# A nanobody against an HPr family phosphocarrier protein from Labrys

An arginine stands out on one helix of this target, an HPr family phosphocarrier protein from Labrys, offering a positive charge and hydrogen-bond donors beside a neighbouring helix rich in alanines and acidic residues. The binder is a nanobody (VHH) of 112 residues. All structures and effects on binding described here come from computer prediction, not from experiment.

Target sequence, possibly one domain of the protein: MLDMDRTLTGKALLTNTIGLHARPSVKLTQLAKRFQSTIRLALEESGPWIDAKSPVKVMRARAPKGSMLYFNVSGPDDEAALAAILALIEDKFGEE

Starting nanobody: EVQLVESGGGLVQAGGSLRLSCVASGINANTNMMAWYRQPPGNERDWVATIIYDGPFLADSVKGRFTVSRDNAKNTLYLQMNSLEPEDTATYYCWDILKAIWGQGTLVTVSS

Backbone model:
């Protein structure tokens, strides 16, 4: 299919103490839902890709501190969406 | 609770400029992750600009003509609109991204 030709990519290191546990996962998904763009994340650059707007799928990734998260973003506000997600992670989800 | 109040809208001729302001007030108000949207008459609300801390992002249709900025000490978000076109006619809304709070809007009318 031809729907992903213009995909913006990014990555962020998880440095918060509990990693992508329940509350950080909810915060990530709530922020992701604010944007029109499709946002996907993976624990490896090659995938598998999961929907960053799904709290269940994000929580099930169980990414610990030290994990590199990879993002694929596509849509009209893709740069803003990626910047917001990376800033949330850099701020350790506002929890530390 | 946080409230957002937009101002600066009005009637302007094509080619003109306007500066919109959005003042955030209330406990925990800030301008760290904010956006501008606009709703043309009879149409859906469209994304215009976002600011993530000091990083601005503009929709393609306004790049080069609009600038988004903030003054965090004043909890104020700005949209500088230059080279205005009739297609920019809309009600402009500011939006707090993290709190999911909209302002009441300010009307911009661009005449030919």
């Amino acid at each position: 299919m031809l729907d992903m030709d213009r995909t913006l990519t990014g990555k962020a290191l998880l440095t918060n103490t509990i990693g992508l546990h329940a509350r950080p996962s909810v915060k990530l998904t709530q922020l992701a839902k604010r944007f029109q763009s499709t946002i996907r994340l993976a624990l490896e650059e090659s995938g598998p890709w999961i929907d960053a707007k799904s709290p269940v799928k994000v929580m099930r990734a169980r990414a610990p501190k030290g994990s590199m998260l990879y993002f694929n973003v596509s849509g009209p506000d893709d740069e803003a969406a990626l910047a917001a997600i990376l800033a949330l992670i850099e701020d350790k989800f506002g929890e530390e | 609770e946080v409230q957002l109040v937009e101002s600066g809208g009005g009637l302007v001729q094509a080619g003109g400029s306007l500066r919109l302001s959005c003042v955030a007030s209330g406990i925990n108000a800030n301008t760290n992750m904010m956006a501008w949207y606009r709703q043309p008459p009879g149409n859906e609300r469209d994304w215009v600009a976002t600011i993530i801390y000091d990083g601005p992002f503009l929709a393609d249709s306004v790049k080069g003509r609009f600038t988004v900025s903030r003054d965090n000490a004043k909890n104020t978000l700005y949209l500088q609109m230059n080279s205005l076109e009739p297609e920019d006619t809309a009600t402009y809304y500011c939006w707090d991204i993290l709190k999911a709070i909209w302002g009441q809007g300010t009307l911009v009318t661009v005449s030919s």

Numbering runs sequentially along each chain, without an antibody scheme. In the starting model, the nanobody's CDR3 meets that arginine, target Arg34: binder Ile97 and Leu98 hydrogen-bond to it through their backbones, and Ile97 also lies against it and target Phe35.

The alanine-rich helix is covered mostly by CDR2. Binder Thr50 touches target Ala80, binder Ile52 covers target Ala83 and Ala84, binder Tyr53 rests on target Ala87, and binder Phe57 spans target Glu79, Ala80 and Ala83. The nanobody's Met33 (CDR1) also reaches target Ala84, and its framework Trp47 sits against target Pro76 and Asp77.

All mutations are in the nanobody. Each round modifies the reference, meaning the best design so far, and is compared with it.

Round 1. Ile52Gln+Ile97Val is strongly disfavored by the calculation. No reliable complex emerges, so only the old contacts can guide interpretation. Glutamine brings a polar amide to the CDR2 position covering target Ala83 and Ala84, whose methyl groups cannot hydrogen-bond, while valine shortens the CDR3 side chain lying on target Arg34 and Phe35. Either could be costly.

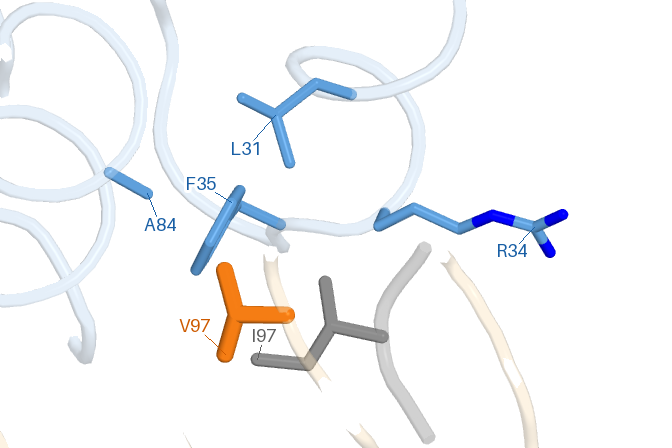
Ile97Val near target Leu31, Arg34, Phe35 and Ala84, with the old side chain gray, the new one orange and target residues blue. Dashes in these pictures mark polar contacts in a single prediction; the description keeps to bonds found in a majority of the models.

Round 2. With Thr50Asn+Tyr53His+Leu98Asn, predicted affinity falls sharply. The nanobody cannot be placed with confidence. The CDR2 mutations put more polar groups where the reference touches target Ala80 and Ala87, which may suit them poorly. Binder Leu98 bonds to target Arg34 through its backbone, so the effect of changing that side chain is less clear.

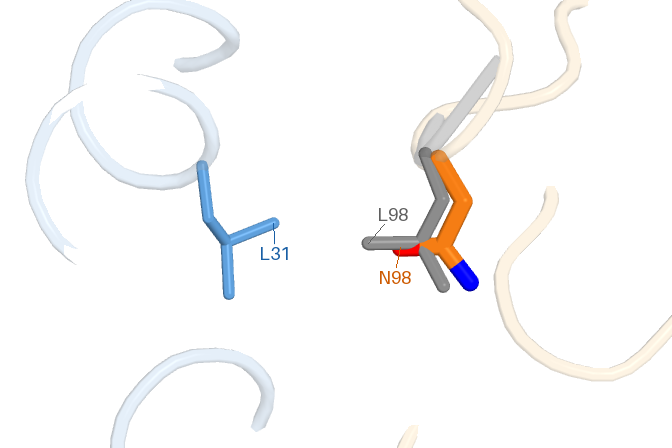
Leu98Asn near target Leu31, with the variant overlaid on the reference pose.

Round 3. Ile52Leu+Tyr53Lys+Trp95Arg is predicted to be very damaging. Leu52 still covers target Ala83 and Ala84, and binder Trp47 gains contact with target Ala80, but Lys53 finds no lasting partner where tyrosine rested on target Ala87. In CDR3, a tryptophan that only grazed target Arg34 becomes an arginine close to it. Repulsion between those positive charges and the lost ring contact are both plausible causes.

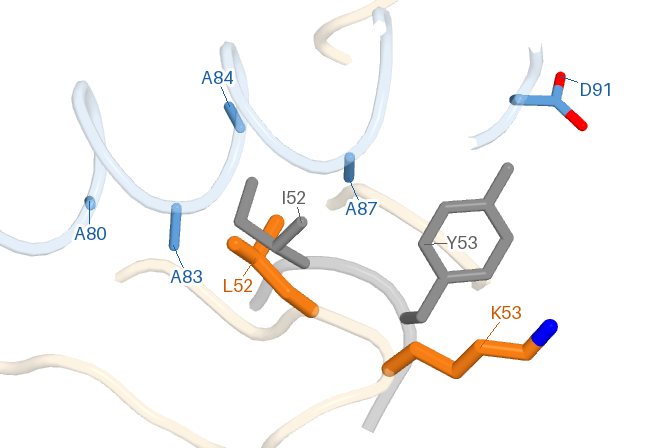
Ile52Leu+Tyr53Lys beside target Ala80, Ala83, Ala84, Ala87 and Asp91.

Round 4. Phe57Arg+Ala100Asn brings a large fall in predicted affinity. Arg57 stays against target Glu79 and Ala83 but gives up target Ala80 and forms no salt bridge. In CDR3, Asn100 lies against target Arg34, which alanine hardly reached, while binder Ile97 loses that contact. The framework gains ground: binder Tyr37 hydrogen-bonds to target Asp77, and binder Trp47 meets target Glu79 and Ala80. These mixed exchanges do not readily explain so large a loss.

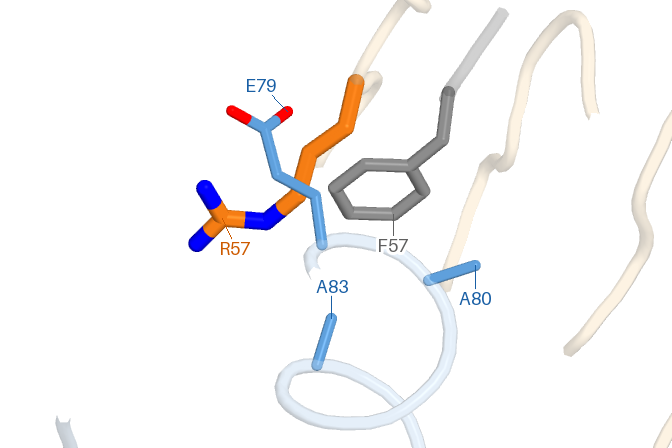
Phe57Arg beside target Glu79, Ala80 and Ala83.

Round 5. The calculation strongly disfavors Tyr53Glu+Phe57Met+Leu98Phe. It yields no dependable binding arrangement. CDR2 loses the rings that rest on target Ala87 and on target Glu79, Ala80 and Ala83, and it gains a negative charge facing an already acidic helix. That mismatch may matter, though the bulkier CDR3 residue near target Arg34 cannot be excluded.

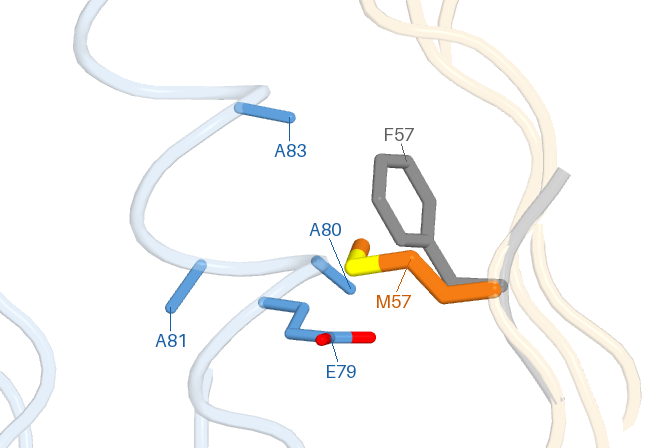
Phe57Met near target Glu79, Ala80, Ala81 and Ala83, with the variant superposed on the reference pose.

Round 6. Predicted affinity drops steeply with Met33Val+Phe57Tyr. The position of the nanobody becomes uncertain. Valine may be too short to reach target Ala84 from CDR1 as methionine does, and tyrosine adds a hydroxyl to the ring lying over target Glu79, Ala80 and Ala83. Both changes look mild, and neither can be singled out.

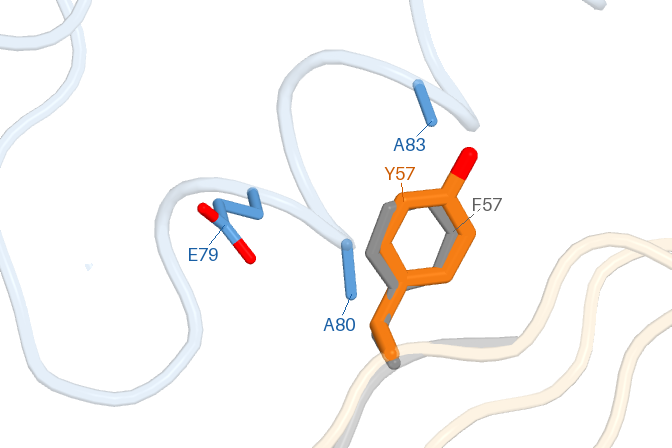
Phe57Tyr next to target Glu79, Ala80 and Ala83.

Round 7. Tyr53Trp+Phe57Gly+Leu98Glu is predicted to do substantial damage. Again the model settles on no clear pose. Glycine removes the whole side chain covering target Glu79, Ala80 and Ala83 and may loosen CDR2, while tryptophan needs more room over target Ala87. Glu98 could complement the charge of target Arg34, but any such benefit is invisible here.

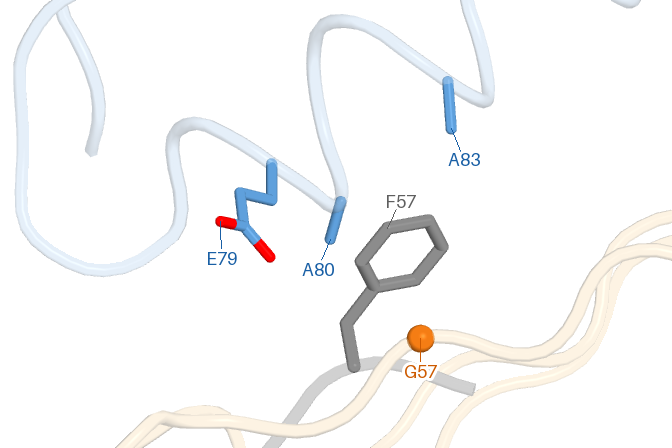
Phe57Gly by target Glu79, Ala80 and Ala83.

Round 8. Ile97Leu+Leu98Pro is disfavored by the calculation. Leu97 keeps the side-chain contact with target Arg34 and Phe35, but the backbone hydrogen bonds from both CDR3 positions to that arginine disappear, and Pro98 merely brushes target Leu31. Proline restricts the backbone and lacks an amide hydrogen, so it may distort the stretch that holds the arginine, though the leucine could contribute.

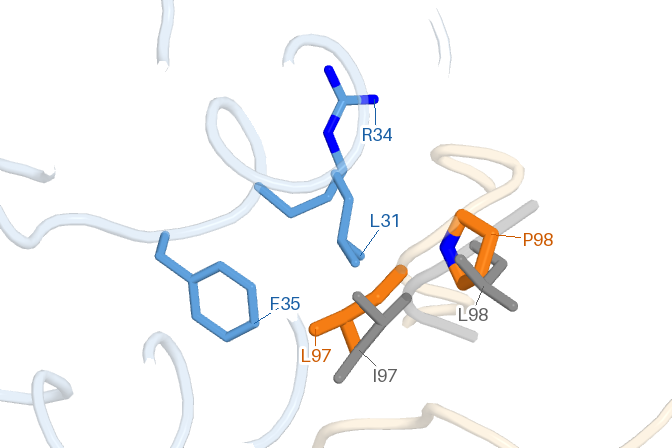
Ile97Leu+Leu98Pro beside target Leu31, Arg34 and Phe35.

Round 9. Predicted affinity rises with Ile52Val+Gly55Ser, and this design becomes the reference. Val52 covers target Ala83 and Ala84 just as isoleucine did, and Ser55, like the glycine before it, has no persistent contact with the target. The contacts therefore do not explain the gain. A smaller branched side chain might fit the flat alanine surface better, or serine might steady CDR2.

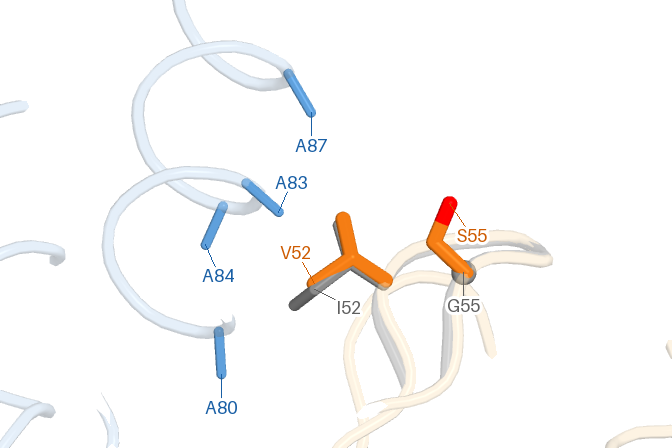
Ile52Val+Gly55Ser near target Ala80, Ala83, Ala84 and Ala87.

Round 10. Val52Trp+Ile97Asp is heavily disfavored by the calculation. No trustworthy pose is found. Tryptophan is probably too bulky for the space valine fills against target Ala83 and Ala84. Aspartate might appear a natural partner for target Arg34, but it takes away the hydrocarbon that lies against both that residue and target Phe35.

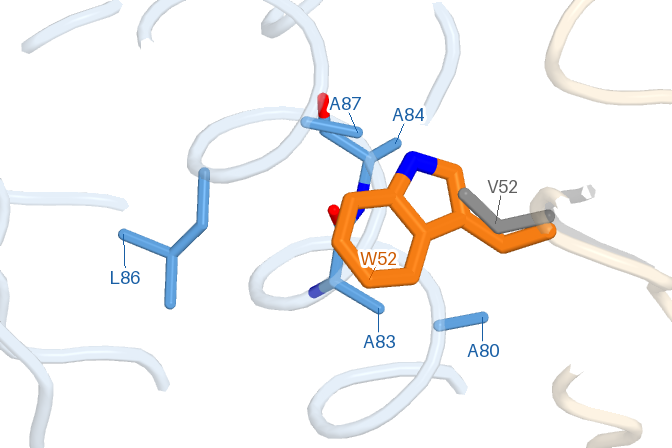
Val52Trp near target Ala80, Ala83, Ala84, Leu86 and Ala87, with the variant placed on the reference pose.

Round 11. Phe57Arg+Leu98Glu+Ala100Gln is predicted to be advantageous, and it becomes the reference, carrying Val52 and Ser55 forward. The pose shifts. Where phenylalanine covered target Glu79, Ala80 and Ala83, Arg57 lies along target Ala83 and Leu86 and forms a salt bridge with target Glu90. Glu98 retains the backbone hydrogen bond to target Arg34, and Gln100 lies against that arginine and hydrogen-bonds to its backbone, where alanine scarcely made contact. Arg57 and Glu98 each appeared in a disfavored design earlier, so their value seems to depend on context, and no single mutation can take the credit.

The rest of the interface moves too. Binder Met33 leaves target Ala84, which binder Thr50 now touches, and binder Trp47 trades target Pro76 and Asp77 for Glu79, Ala80 and Ala83. Binder Val52 covers target Ala84, Ala87 and Leu88, and binder Tyr53 lies against target Leu88, Asp91, Phe93 and Gly94. The nanobody's Ser55 and the backbone of its Asp54 now hydrogen-bond to target Asp91.

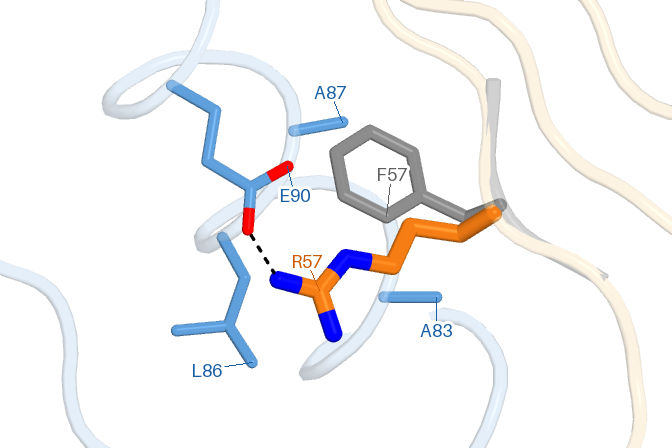
Phe57Arg beside target Ala83, Leu86, Ala87 and Glu90, with the previous binder overlaid on the new pose.

Round 12. Tyr53His+Arg57Phe lowers predicted affinity. His53 touches and hydrogen-bonds to target Asp91 but abandons target Leu88, Phe93 and Gly94. Phe57 lies on target Ala83, Leu86 and Ala87 and cannot make the salt bridge with target Glu90. Binder Val52 also loses target Ala84, and binder Asp54 moves away from target Asp91, giving up its backbone bond along with the close like charge. The new contacts apparently do not repay these losses.

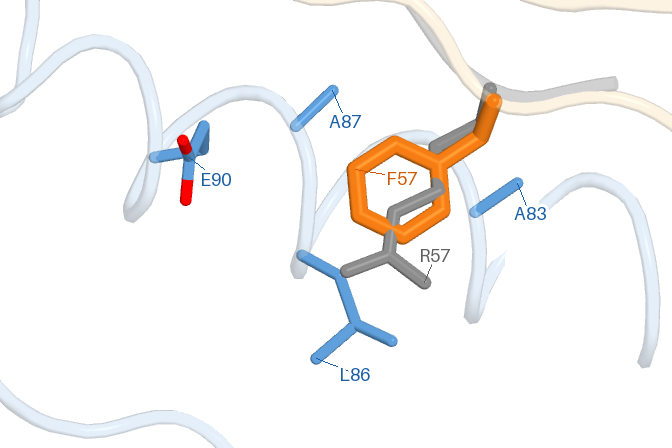
Arg57Phe against target Ala83, Leu86, Ala87 and Glu90.

Round 13. For Val52Thr+Tyr53Phe+Ile97Val, the calculation is strongly unfavorable. The complex is no longer modelled convincingly. Threonine puts a hydroxyl against nonpolar target Ala84, Ala87 and Leu88, phenylalanine removes one from the ring near target Asp91 and Phe93, and valine trims the contact with target Arg34 and Phe35. Small changes at several contact points may add up.

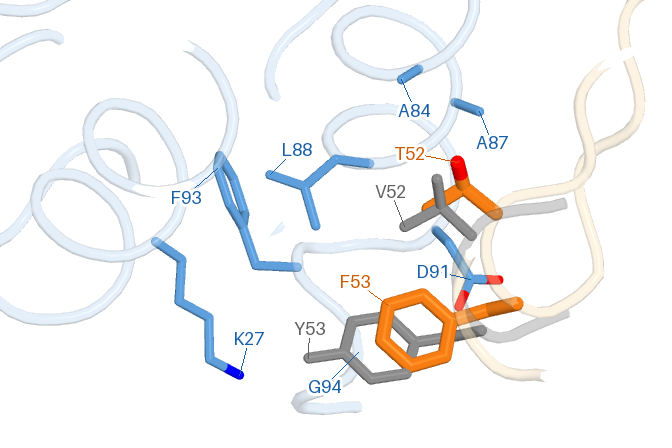
Tyr53Phe+Val52Thr among target Lys27, Ala84, Ala87, Leu88, Asp91, Phe93 and Gly94.

Round 14. Thr50Asp+Tyr53Arg+Ser55Asp is predicted to be severely damaging. The nanobody adopts a different pose, in which Asp50 sits near the like charge of target Glu79 instead of on target Ala84. Arg53 only skims that glutamate, far from the tyrosine's patch around target Phe93, and Asp55 has no stable contact where serine bonded to target Asp91. Extra carboxylates probably suit this acidic helix poorly.

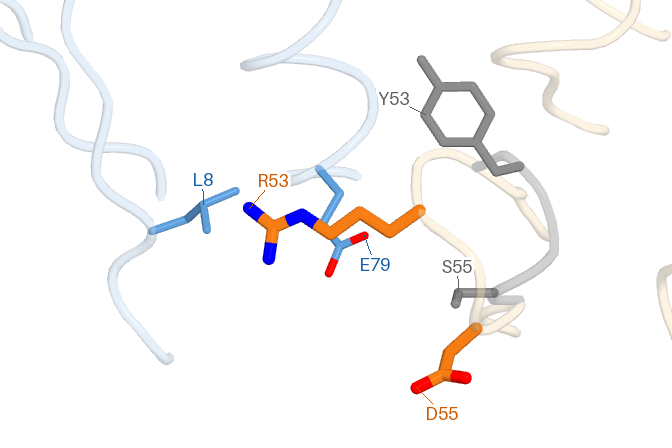
Tyr53Arg+Ser55Asp with target Leu8 and Glu79, the reference binder superposed on the new pose.

Round 15. Tyr53Glu+Ser55Gln causes a steep decline in predicted affinity. Glu53 gives up target Leu88, Phe93 and Gly94 and presses a negative charge against target Asp91. Gln55 touches target Ala87, Glu90 and Asp91 but makes none of serine's hydrogen bonds. As in round 12, binder Val52 loses target Ala84 and binder Asp54 withdraws from target Asp91. Repulsion and lost bonding around that aspartate are likely contributors.

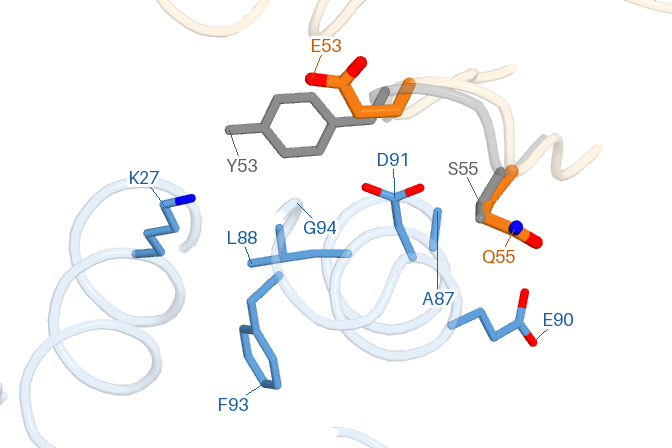
Ser55Gln+Tyr53Glu near target Lys27, Ala87, Leu88, Glu90, Asp91, Phe93 and Gly94.

Round 16. Tyr53Phe+Arg57Gly+Ile97Leu is strongly disfavored by the calculation. Phe53 keeps all of tyrosine's partners, which points toward the other mutations without proving it harmless. Gly57 loses target Ala83, Leu86 and the salt bridge to target Glu90, while binder Asp60 comes close to the like charge of target Glu79. In CDR3, Leu97 holds target Phe35 but not Arg34, and binder Gln100 loses its bond to that arginine's backbone.

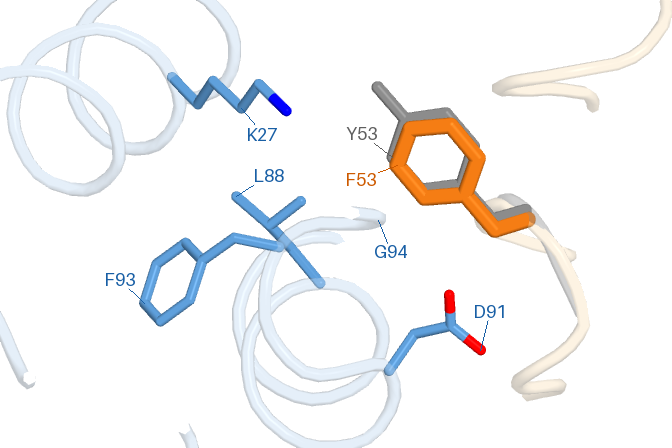
Tyr53Phe against target Lys27, Leu88, Asp91, Phe93 and Gly94.

Round 17. With Asp54Met+Ser55Gly, predicted affinity falls a long way. No well-defined pose remains. Methionine removes a negative charge near target Asp91, which in principle should help, but glycine removes the hydroxyl available to bond with that residue. The pair may also reshape the CDR2 turn that presents the backbone of binder residue 54 to the target.

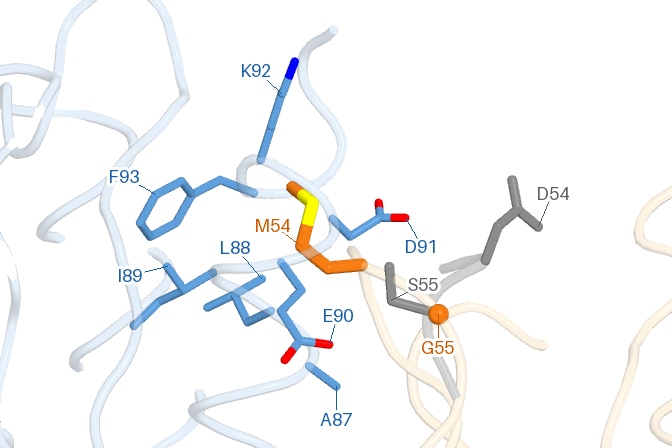
Asp54Met+Ser55Gly along target Ala87 to Phe93, with the variant overlaid on the reference pose.

Round 18. Ser55Asn+Ile97Val+Gln100Tyr is predicted to be highly damaging. Asn55 stays on target Ala87 but hydrogen-bonds to target Glu90 instead of Asp91. Alongside it, binder Asp54 loses its backbone bond to target Asp91 and binder Tyr53 loses target Phe93. Val97 reaches target Phe35 but no longer Arg34. Tyr100 preserves glutamine's contacts with that arginine, so the other mutations are the likelier causes.

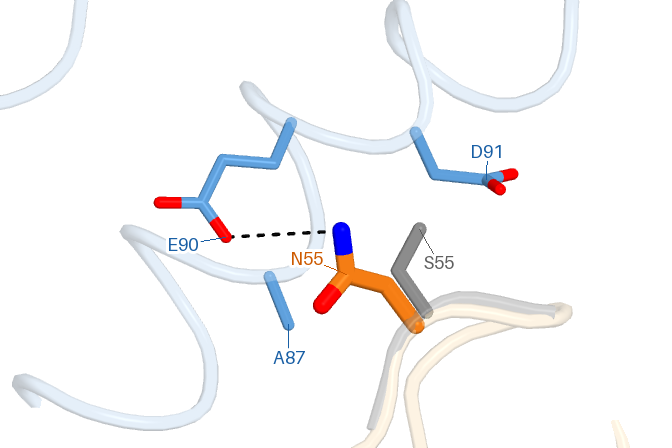
Ser55Asn beside target Ala87, Glu90 and Asp91.

Round 19. The calculation weighs heavily against Ser55Pro+Ile97Leu. It gives no credible placement of the nanobody. Proline has neither the hydroxyl nor the amide hydrogen that serine can offer target Asp91, and it constrains the CDR2 turn. Leucine alters the branching against target Arg34 and Phe35, so both ends of the interface may suffer.

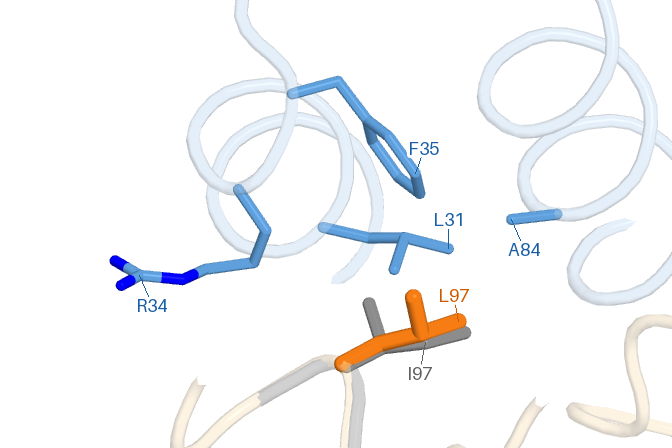
Ile97Leu near target Leu31, Arg34, Phe35 and Ala84, with the variant superposed on the reference pose.

The best design overall is the reference from round 11, which carries Ile52Val+Gly55Ser+Phe57Arg+Leu98Glu+Ala100Gln. The calculation favors it strongly over the starting nanobody and models its interface with confidence.

Final nanobody: EVQLVESGGGLVQAGGSLRLSCVASGINANTNMMAWYRQPPGNERDWVATIVYDSPRLADSVKGRFTVSRDNAKNTLYLQMNSLEPEDTATYYCWDIEKQIWGQGTLVTVSS

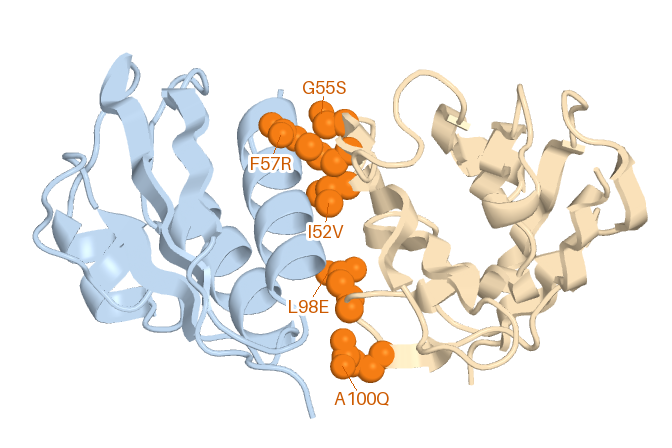
The whole final complex, with the target pale blue, the binder pale orange and the side chains that differ from the start as orange spheres.

The predictions favor a binder that holds target Arg34 at one end, target Glu90 and Asp91 at the other, and the nonpolar helix face between them. Every round changes several residues, so the preferences at individual positions are inferences.

At target Arg34 and Phe35, the favored CDR3 has isoleucine at 97, a backbone at 98 free to hydrogen-bond, and a side chain at 100 long enough to reach the arginine's backbone. Glutamate and glutamine fill those last positions in the best design. Every variant that replaces binder Ile97 is disfavored, even with valine or leucine.

Over target Ala80, Ala83, Ala84, Ala87 and Leu88, the predictions favor close, uncharged contact from the nanobody's Trp47, Thr50 and compact Val52. Binder position 53 appears to need a six-membered aromatic ring, tyrosine in the best design, against target Leu88 and Phe93. A small serine at binder position 55 and the backbone at 54 engage target Asp91, while arginine at 57 lies along target Leu86 and pairs with target Glu90 in the shifted pose.

The predictions argue against added negative charge at binder positions 50, 53 and 55, positive charge beside target Arg34, bulky or polar residues at binder position 52, glycine at 57, and proline in the stretches that hydrogen-bond to the target.